A tyrosine stands just beyond a short loop in our target, a DUF1090 family protein from Helicobacter. From there the site spreads across several helices, mixing greasy patches with lysines and an arginine. Facing it is a helical minibinder of 73 residues.

The target: MNKIVMTFTMSLLSLNAGNLCDIKTKIIEQKISIAKQSNLKYTKEKLTIALNNHLKYCNDKDIIENQQKTINKLKDKLEDKEYDLQKAKFKGKDMDKISKLEQKVLDIKRELNLEISILELLKKEVNENNSKQL

The starting binder: DEEEELVEALVRRFRGMPKSEIARRLARQLGSLEAALRIGRRVAERLGEDDDDESSEEYTESILFWIALYFAQ

A model of the two together, with the target as the first chain:
Amino acid sequence: MNKIVMTFTMSLLSLNAGNLCDIKTKIIEQKISIAKQSNLKYTKEKLTIALNNHLKYCNDKDIIENQQKTINKLKDKLEDKEYDLQKAKFKGKDMDKISKLEQKVLDIKRELNLEISILELLKKEVNENNSKQL
Amino acid sequence: DEEEELVEALVRRFRGMPKSEIARRLARQLGSLEAALRIGRRVAERLGEDDDDESSEEYTESILFWIALYFAQ
């Protein structure tokens, strides 16, 4: 997982477009390209909506804050699913339900780690830009 | 159908695994993007039939997207 995330984001850094919104635009566009080439209709539609929202509302001033908001939404989703898992364990639900909830928690954690890596990339780019201008 | 027997065996083996782990195993075992997506779709559709939070299509495409991502690196 970390190797795939690093390779994906490092490749986009080599394209370095000079503004932060464009970096995230390229990440989303690459995901759409992958979904299109693999015939993932639902995933392509969902990513297209996300791209349109990003293009409509993104500005470089707010991108770090907006990425943090995305991370916070995933943290809330994770907390909700962890609560569901805890409740299922205390109520003694069957092992199949508990196992499915555990899988969902792990999948949300993976998604969260991906978005955190994107935040770190954006912060690094901001720091490098500030250093160049000084 | 030899492919159906493989699909049934993979469904049994992968039940209870996270999506990313299923995708990694499919990519490594099948070795090509085409085979991993084709067989992976059949496996994921069966694993996703019982999911409470996602439609079978959502579940399946999540796994297939991870497979495609694995081959894109």
């Amino acid at each position: 997982m970390n190797k795939i995330v690093m390779t994906f984001t490092m490749s986009l850094l080599s394209l370095n477009a000079g503004n932060l919104c464009d970096i995230k635009t390229k990440i989303i566009e690459q995901k759409i390209s992958i979904a299109k080439q693999s015939n993932l209709k639902y995933t392509k539609e969902k990513l297209t909506i996300a791209l349109n929202n990003h293009l409509k509302y993104c500005n470089d001033k707010d991108i770090i804050e907006n990425q943090q908001k995305t991370i916070n939404k995933l943290k809330d989703k994770l907390e909700d699913k962890e609560y569901d898992l805890q409740k299922a364990k205390f109520k003694g639900k069957d092992m199949d339900k508990i196992s499915k909830l555990e899988q969902k928690v792990l999948d949300i954690k993976r998604e969260l780690n991906l978005e955190i890596s994107i935040l770190e990339l954006l912060k690094k780019e901001v720091n490098e830009n500030n250093s160049k201008q000084l | 159908d030899e492919e159906e027997e493989l699909v049934e065996a993979l469904v049994r083996r992968f039940r209870g695994m996270p999506k990313s782990e299923i995708a990694r195993r499919l990519a490594r075992q099948l070795g090509s993007l085409e085979a991993a997506l084709r067989i992976g779709r059949r496996v994921a559709e069966r694993l996703g039939e019982d999911d409470d939070d996602e439609s079978s299509e959502e579940y399946t495409e999540s796994i297939l997207f991870w497979i495609a991502l694995y081959f894109a690196q």

Every complex we look at is a computer model, and every binding outcome is a prediction, not a measurement.

That tyrosine is the target's Tyr42, and the binder's fourth helix runs past it. A second part of the binder, where its second helix begins, meets the target's Leu106, Asp107 and Arg110. Each trial makes one or more swaps in the current lead, our best design so far.

## Trial 1: Position 18

We begin with P18K, whose predicted binding is far weaker than that of the starting design. The binder's Pro18 sits in a loop, resting against the target's Leu106. With lysine there, the model finds no reliable binding arrangement. A long, charged chain may suit this spot poorly, or the loop may miss proline's stiffness.

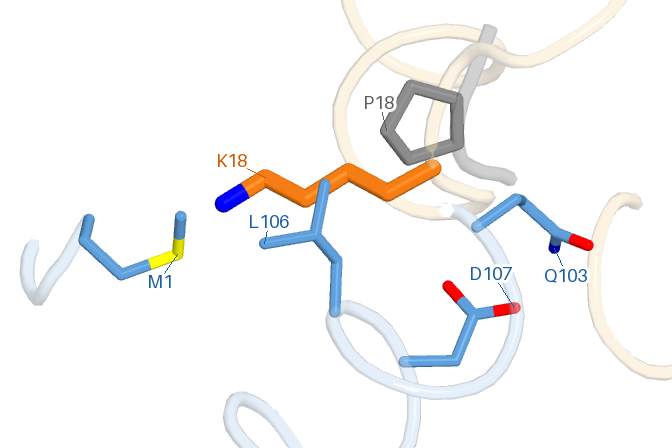
P18K beside target Gln103, Leu106 and Asp107, with the old side chain gray, the new one orange and the target's residues blue. The close-ups each come from a single predicted structure, whose polar contacts are dashed; some don't hold up in repeat predictions, and the text doesn't count them.

## Trial 2: Position 66

In the model, W66R seems to strongly disfavor complex formation. Trp66, on the binder's fourth helix, lies against the target's Arg110. The swap trades a broad aromatic face for a positive charge near another, so repulsion is plausible, though the variant's placement is too uncertain to confirm it.

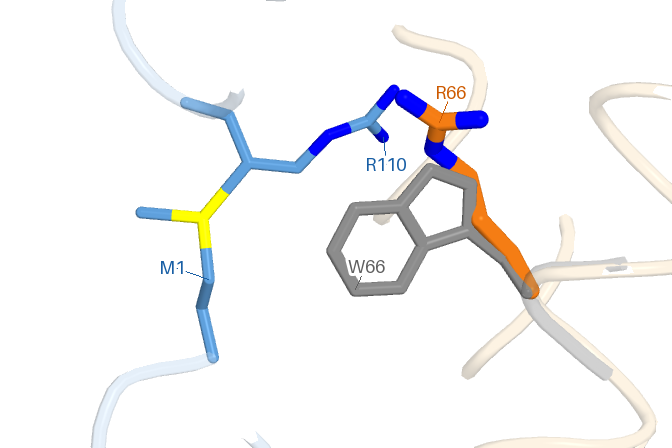
W66R, laid onto the earlier design's pose, with target Met1 and Arg110.

## Trial 3: Position 57

We can class E57Q as affinity-enhancing by prediction, and it becomes the current lead. Glutamine leans on the target's Tyr42 just as glutamate did, and the binder's Gln73 picks up a contact with target Lys3. Shedding a charge may make it cheaper to cover the ring, but the contacts alone do not settle the reason.

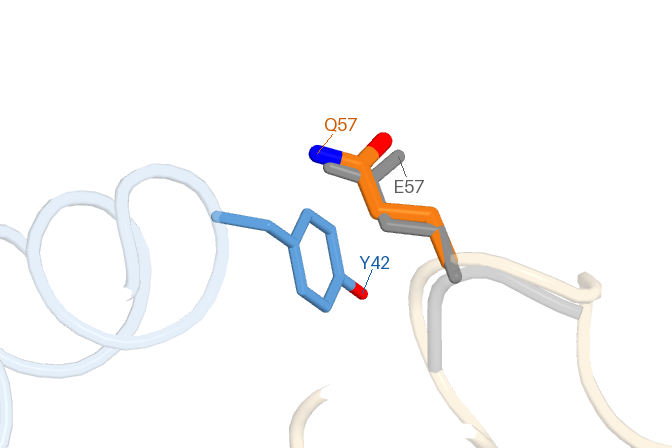
E57Q next to target Tyr42.

## Trial 4: Positions 53 and 72

D53N/A72G gives what is predicted to be a much poorer binder than the current lead. The binder's loop residue Asp53 forms salt bridges with target Lys81 and Lys104. Neutral asparagine still touches Lys104 but cannot pair with either charge. Glycine at 72 gives up a glancing contact with target Thr7 and may loosen the helix end. Either swap could contribute, and a new bridge from binder Glu58 to target Lys46 does not compensate.

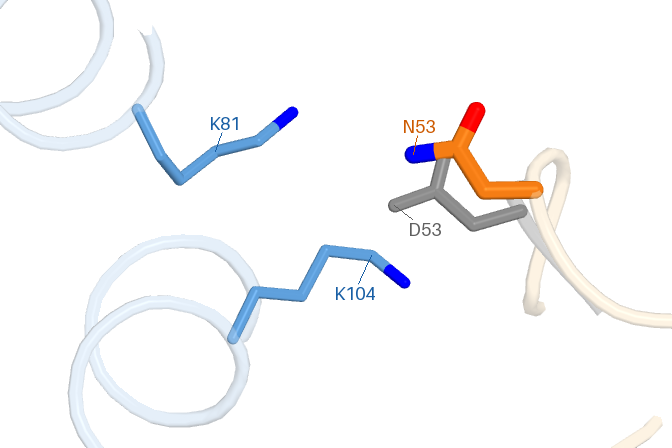
D53N with target Lys81 and Lys104.

## Trial 5: Positions 18 and 57

After P18H/Q57I, modeled binding deteriorates. The binder's histidine keeps the contact with target Leu106, and its isoleucine keeps the one with target Tyr42. The partners are unchanged, so they do not explain the loss, and we cannot assign it to either swap.

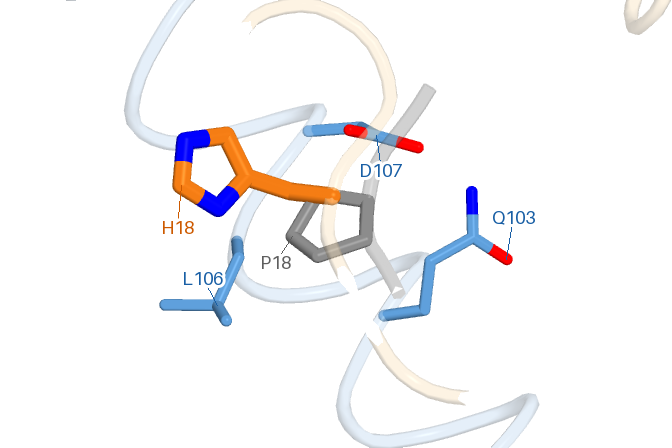
P18H near target Gln103, Leu106 and Asp107.

## Trial 6: Positions 10 and 18

The L10F/P18A change seems to do nothing to predicted binding, so we keep the current lead. Position 10, in the binder's first helix, has no lasting contact with the target either way. Alanine at 18 still reaches target Leu106, which suggests that a small nonpolar side chain can stand in for proline.

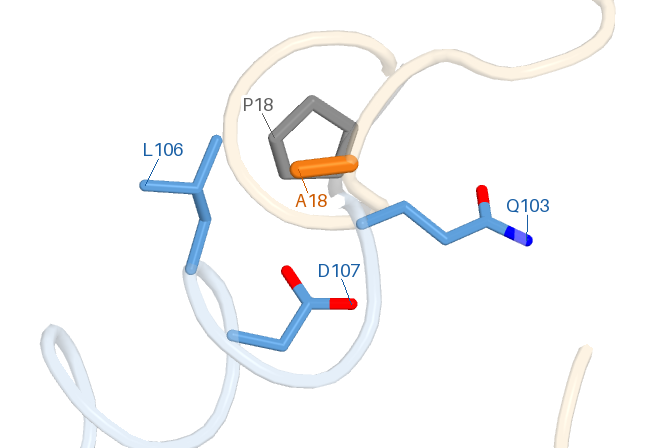
P18A near target Gln103, Leu106 and Asp107.

## Trial 7: Position 58

Next comes E58M, with computed binding far weaker than the current lead's. The binder's Glu58 both presses against target Tyr42 and hydrogen-bonds to it. Methionine offers greasy surface but is a poor hydrogen-bond partner, and the model no longer settles on a dependable complex. The polar tip probably matters here.

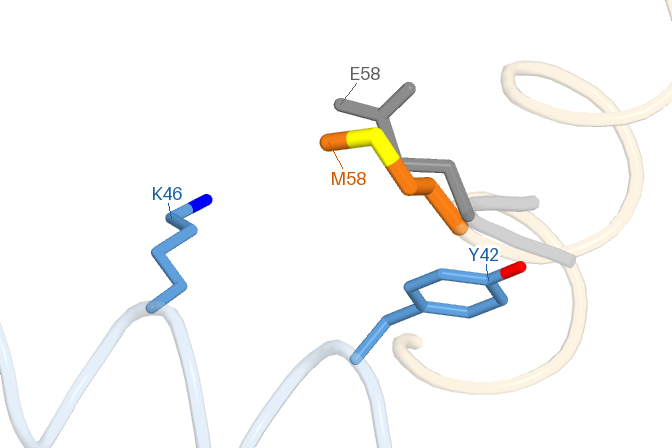
E58M with target Tyr42 and Lys46.

## Trial 8: Position 65

F65W is predicted to disfavor the complex by a wide margin. Phe65, on the binder's fourth helix, nestles among target Lys31, Ile34 and Leu40. Tryptophan keeps those neighbors and also reaches target Ala35, Thr43 and Leu47. Touching more does not mean fitting better, and the larger ring may crowd a hollow that suits phenylalanine.

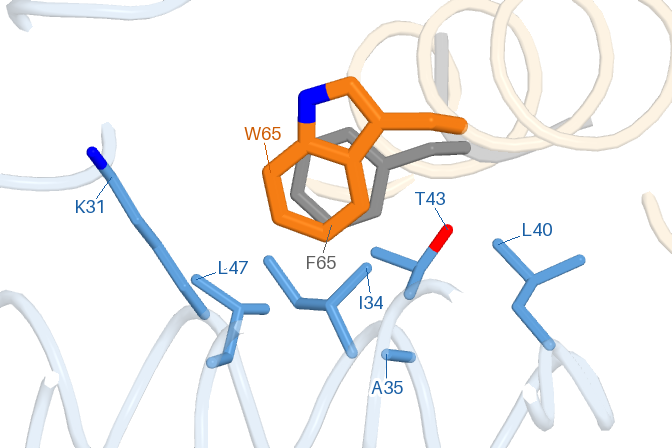
F65W among target Lys31, Ile34, Ala35, Leu40, Thr43 and Leu47.

## Trial 9: Positions 57 and 70

The prediction for Q57E/Y70D is affinity-neutral, and neither swap is kept. The binder's restored glutamate still sits against target Tyr42, while aspartate at 70 loses the tyrosine's contact with target Ile4. Undoing an earlier gain and dropping a contact might both seem costly, and the contacts do not tell us why the pair is tolerated.

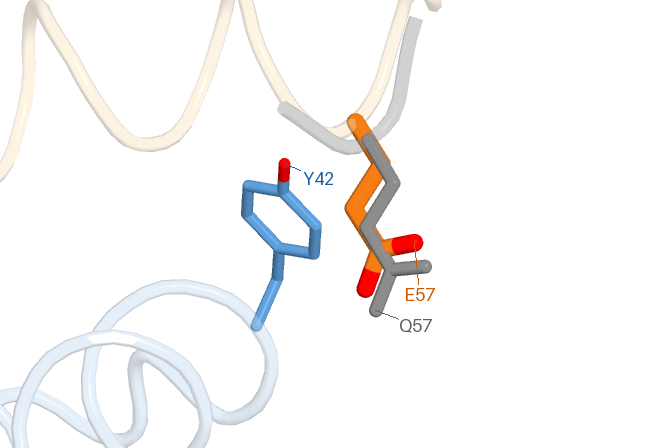
Q57E next to target Tyr42.

## Trial 10: Positions 18 and 20

P18A/S20T makes a better binder in the model, and both swaps enter the current lead. Ala18 keeps target Leu106, and now also touches target Gln103 and makes a backbone hydrogen bond with it. Thr20, early in the binder's second helix, retains serine's hydrogen bond and packing with target Arg110 and adds side-chain and backbone hydrogen bonds to target Asp107.

Elsewhere, binder Glu21 forms a salt bridge with target Arg110, and binder Arg41 bonds to the backbone of target Asn39. Threonine keeps a hydroxyl while adding a methyl group, which may seat this segment more snugly. Neither swap is tested alone, so the credit belongs to the pair.

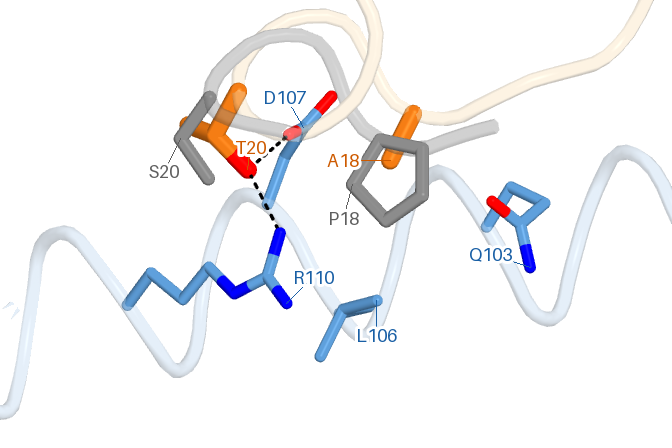
P18A/S20T with target Gln103, Leu106, Asp107 and Arg110.

## Trial 11: Position 6

After L6A, predicted binding remains comparable, and the current lead stands. Neither leucine nor alanine at this position in the binder's first helix engages the target, which fits the lack of effect.

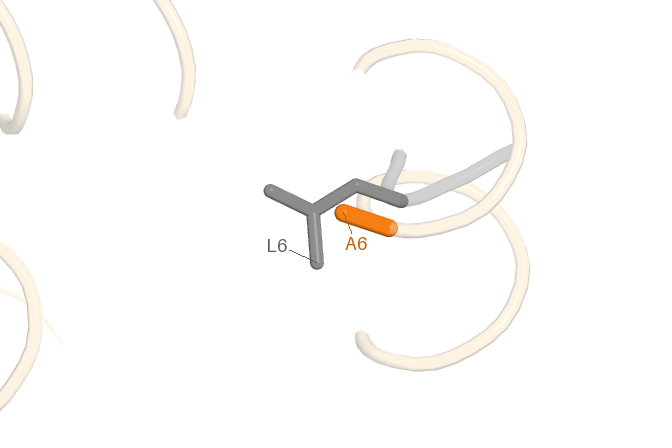
L6A, with no target residue close enough to draw.

## Trial 12: Positions 53 and 57

The D53N/Q57L change seems to hurt modeled binding. The binder again loses its salt bridges to target Lys81 and Lys104, and asparagine only grazes the latter. Leucine at 57 stays against target Tyr42, while binder Arg24 comes near the like charge of target Arg110. Both variants carrying D53N fall behind, which points toward the lost charge without isolating it.

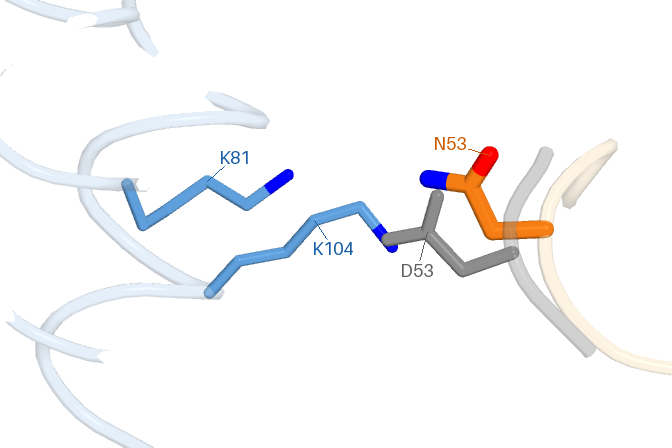
D53N with target Lys81 and Lys104.

## Trial 13: Positions 16 and 61

For G16A/E61Q, expected binding is far weaker than the current lead's. Binder position 16, in a loop, only brushes the target before and after. Glu61, on the binder's fourth helix, hydrogen-bonds to the backbone of target Lys41, Tyr42 and Thr43, and to the Thr43 side chain. Glutamine keeps the bonds to Thr43 but loses the others, and binder Arg41 releases target Asn39.

A carboxylate accepts hydrogen bonds through both oxygens, well suited to backbone NH groups at the start of a helix. An amide does this less well, making E61Q the likelier cause, though the swaps come together.

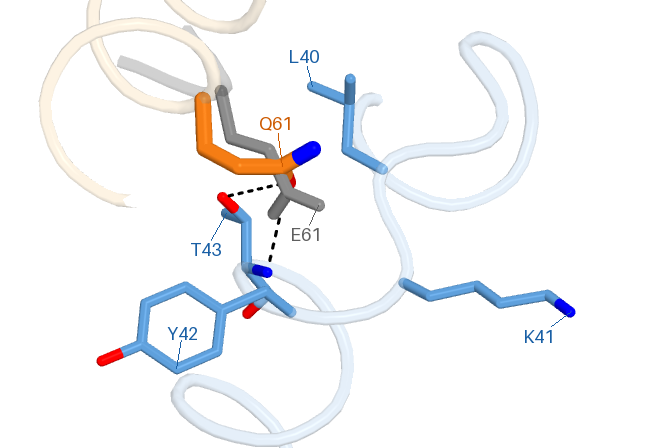
E61Q with target Leu40, Lys41, Tyr42 and Thr43.

## Trial 14: Positions 16 and 64

G16L/L64I seems to leave complex formation unaffected in the model, so we carry neither forward. The binder's Leu16 now lies against target Asp96 and Lys100, and its Arg15 pairs with that aspartate. Isoleucine at 64 preserves leucine's contact with target Leu40. However, binder Leu37 and Arg41 let go of target Ser38 and Asn39, and binder Arg24 approaches target Arg110. The gains and losses may simply cancel.

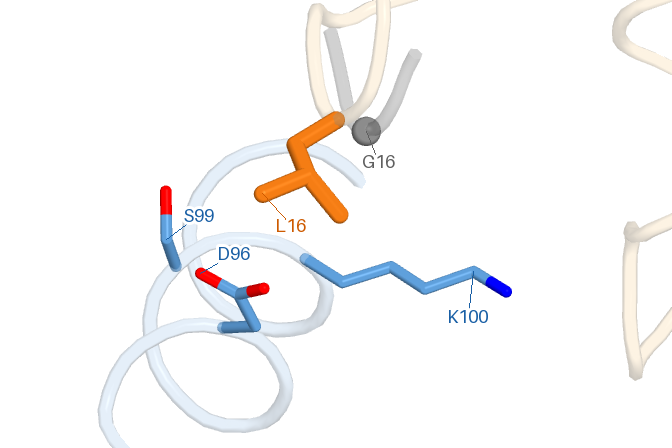
G16L near target Asp96, Ser99 and Lys100.

## Trial 15: Positions 10 and 67

L10F/I67A is classed as affinity-enhancing in the prediction, and this variant becomes the current lead. Neither binder position holds a contact with the target, before or after, so the interface offers no direct explanation. A larger side chain in the first helix and a smaller one in the fourth might adjust how the binder's own helices sit together.

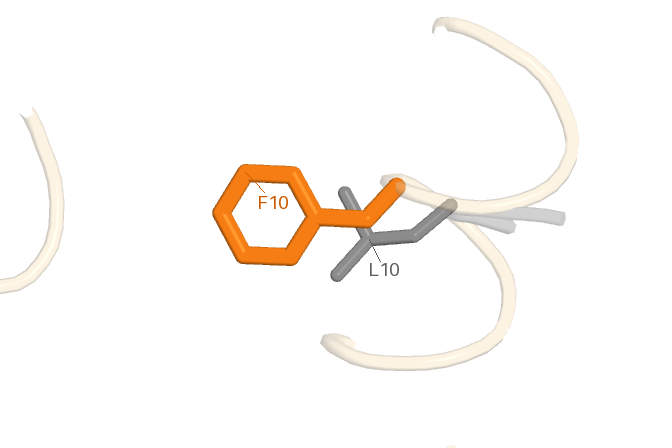
L10F, with no target residue close enough to draw.

## Trial 16: Positions 35 and 64

A35N/L64I yields a poorer predicted binder. Position 35, in the binder's third helix, stays clear of the target. Ile64 still meets target Leu40, and binder Arg41 gains a bond to the backbone of target Ser38. These contacts do not account for the decline. Asparagine favors helices less than alanine does, which may matter, but the swaps are not separated.

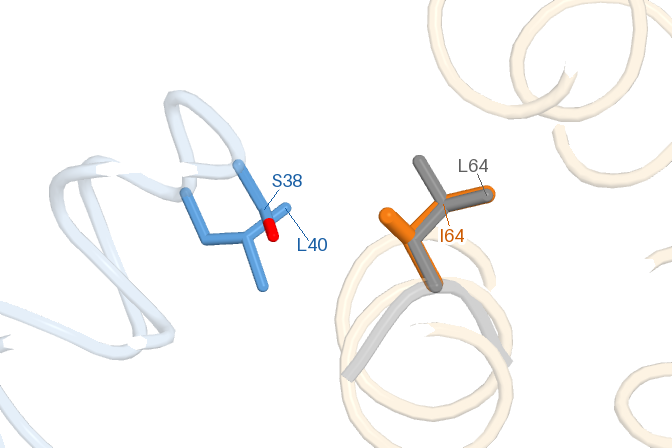
L64I with target Ser38 and Leu40.

## Trial 17: Positions 4 and 6

After E4D/L6A, computed binding stays about level, and we retain the current lead. Both positions are in the binder's first helix, out of contact with the target. The backbone hydrogen bond between binder Asp50 and target Lys100 disappears at no evident cost.

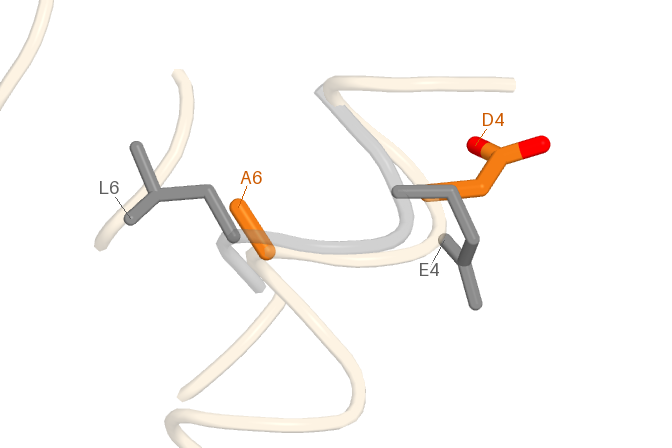
E4D/L6A, with no target residue close enough to draw.

## Trial 18: Positions 1 and 34

The D1S/E34P change seems to make no difference to predicted binding and is not kept. Neither the binder's first residue nor position 34 in its third helix engages the target. Binder Gln73 gains a hydrogen bond to the backbone of target Ile4, with no apparent benefit.

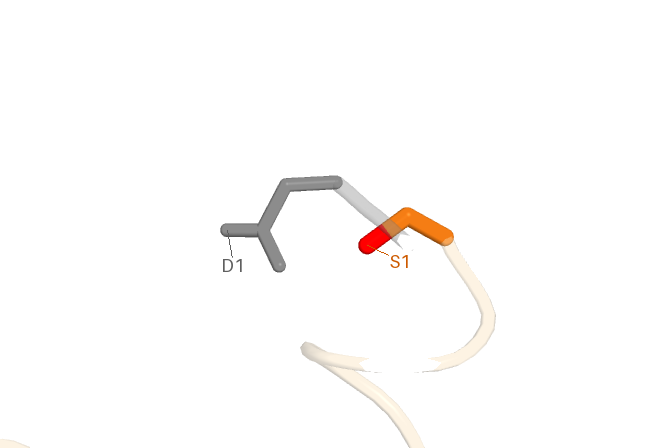
D1S, with no target residue close enough to draw.

## Trial 19: Positions 41 and 61

With R41N/E61Q, predicted binding is far weaker than the current lead's. The swaps replace the binder's Arg41, which bonds to the backbone of target Asn39, and its Glu61, which grips target Lys41 through Thr43. The model cannot place this variant with confidence, so the new contacts are unknown. The result echoes the earlier E61Q variant, although shortening the arginine may also contribute.

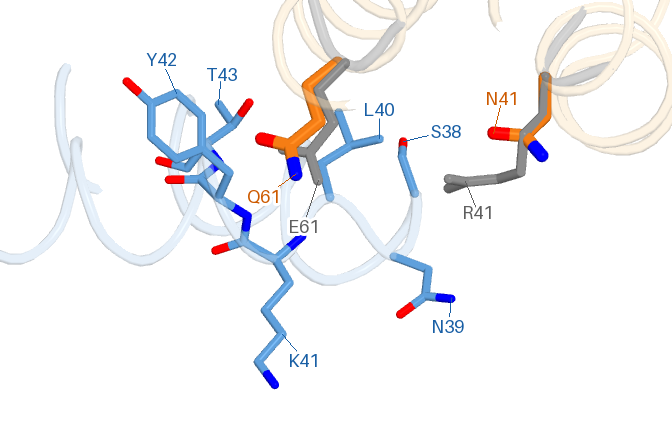
R41N/E61Q, laid onto the earlier design's pose, with target Ser38 through Thr43.

## What the target wants

The best design overall comes from trial 15 and carries L10F/P18A/S20T/E57Q/I67A. It is predicted to bind far better than the start, with a confidently modeled interface.

Its sequence: DEEEELVEAFVRRFRGMAKTEIARRLARQLGSLEAALRIGRRVAERLGEDDDDESSQEYTESILFWAALYFAQ

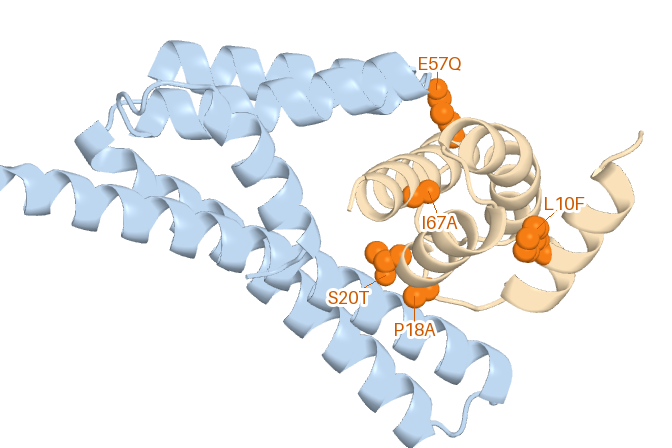
The whole final complex, with the target pale blue, the binder pale orange and side chains that differ from the start as orange spheres.

Around the target's Tyr42, the predictions favor a polar set of binder residues: glutamine at 57 against the ring, glutamate at 58 for a hydrogen bond, and glutamate at 61 for the neighboring backbone. Farther along that binder helix they favor nonpolar side chains that fit. Leu64 and Phe65 cover target Leu40, Leu69 meets target Ile4 and Phe8, and Trp66 now rests on target Ile4, Glu111 and Leu114.

Across the site, the models favor a small residue at binder position 18 together with threonine at 20, facing target Gln103, Leu106, Asp107 and Arg110. They also favor keeping acidic partners for the target's positive charges, with binder Glu21 at Arg110, Asp51 at Lys104, and Asp53 at Lys81 and Lys104. Away from the interface, the binder's Phe10 and Ala67 are favored as a pair.

The predictions argue against lysine at binder position 18, methionine at 58, tryptophan at 65 and arginine at 66. With less certainty, since these swaps never come alone, they also argue against greasy branched side chains at 57 and against turning the acids at 53 and 61 into amides.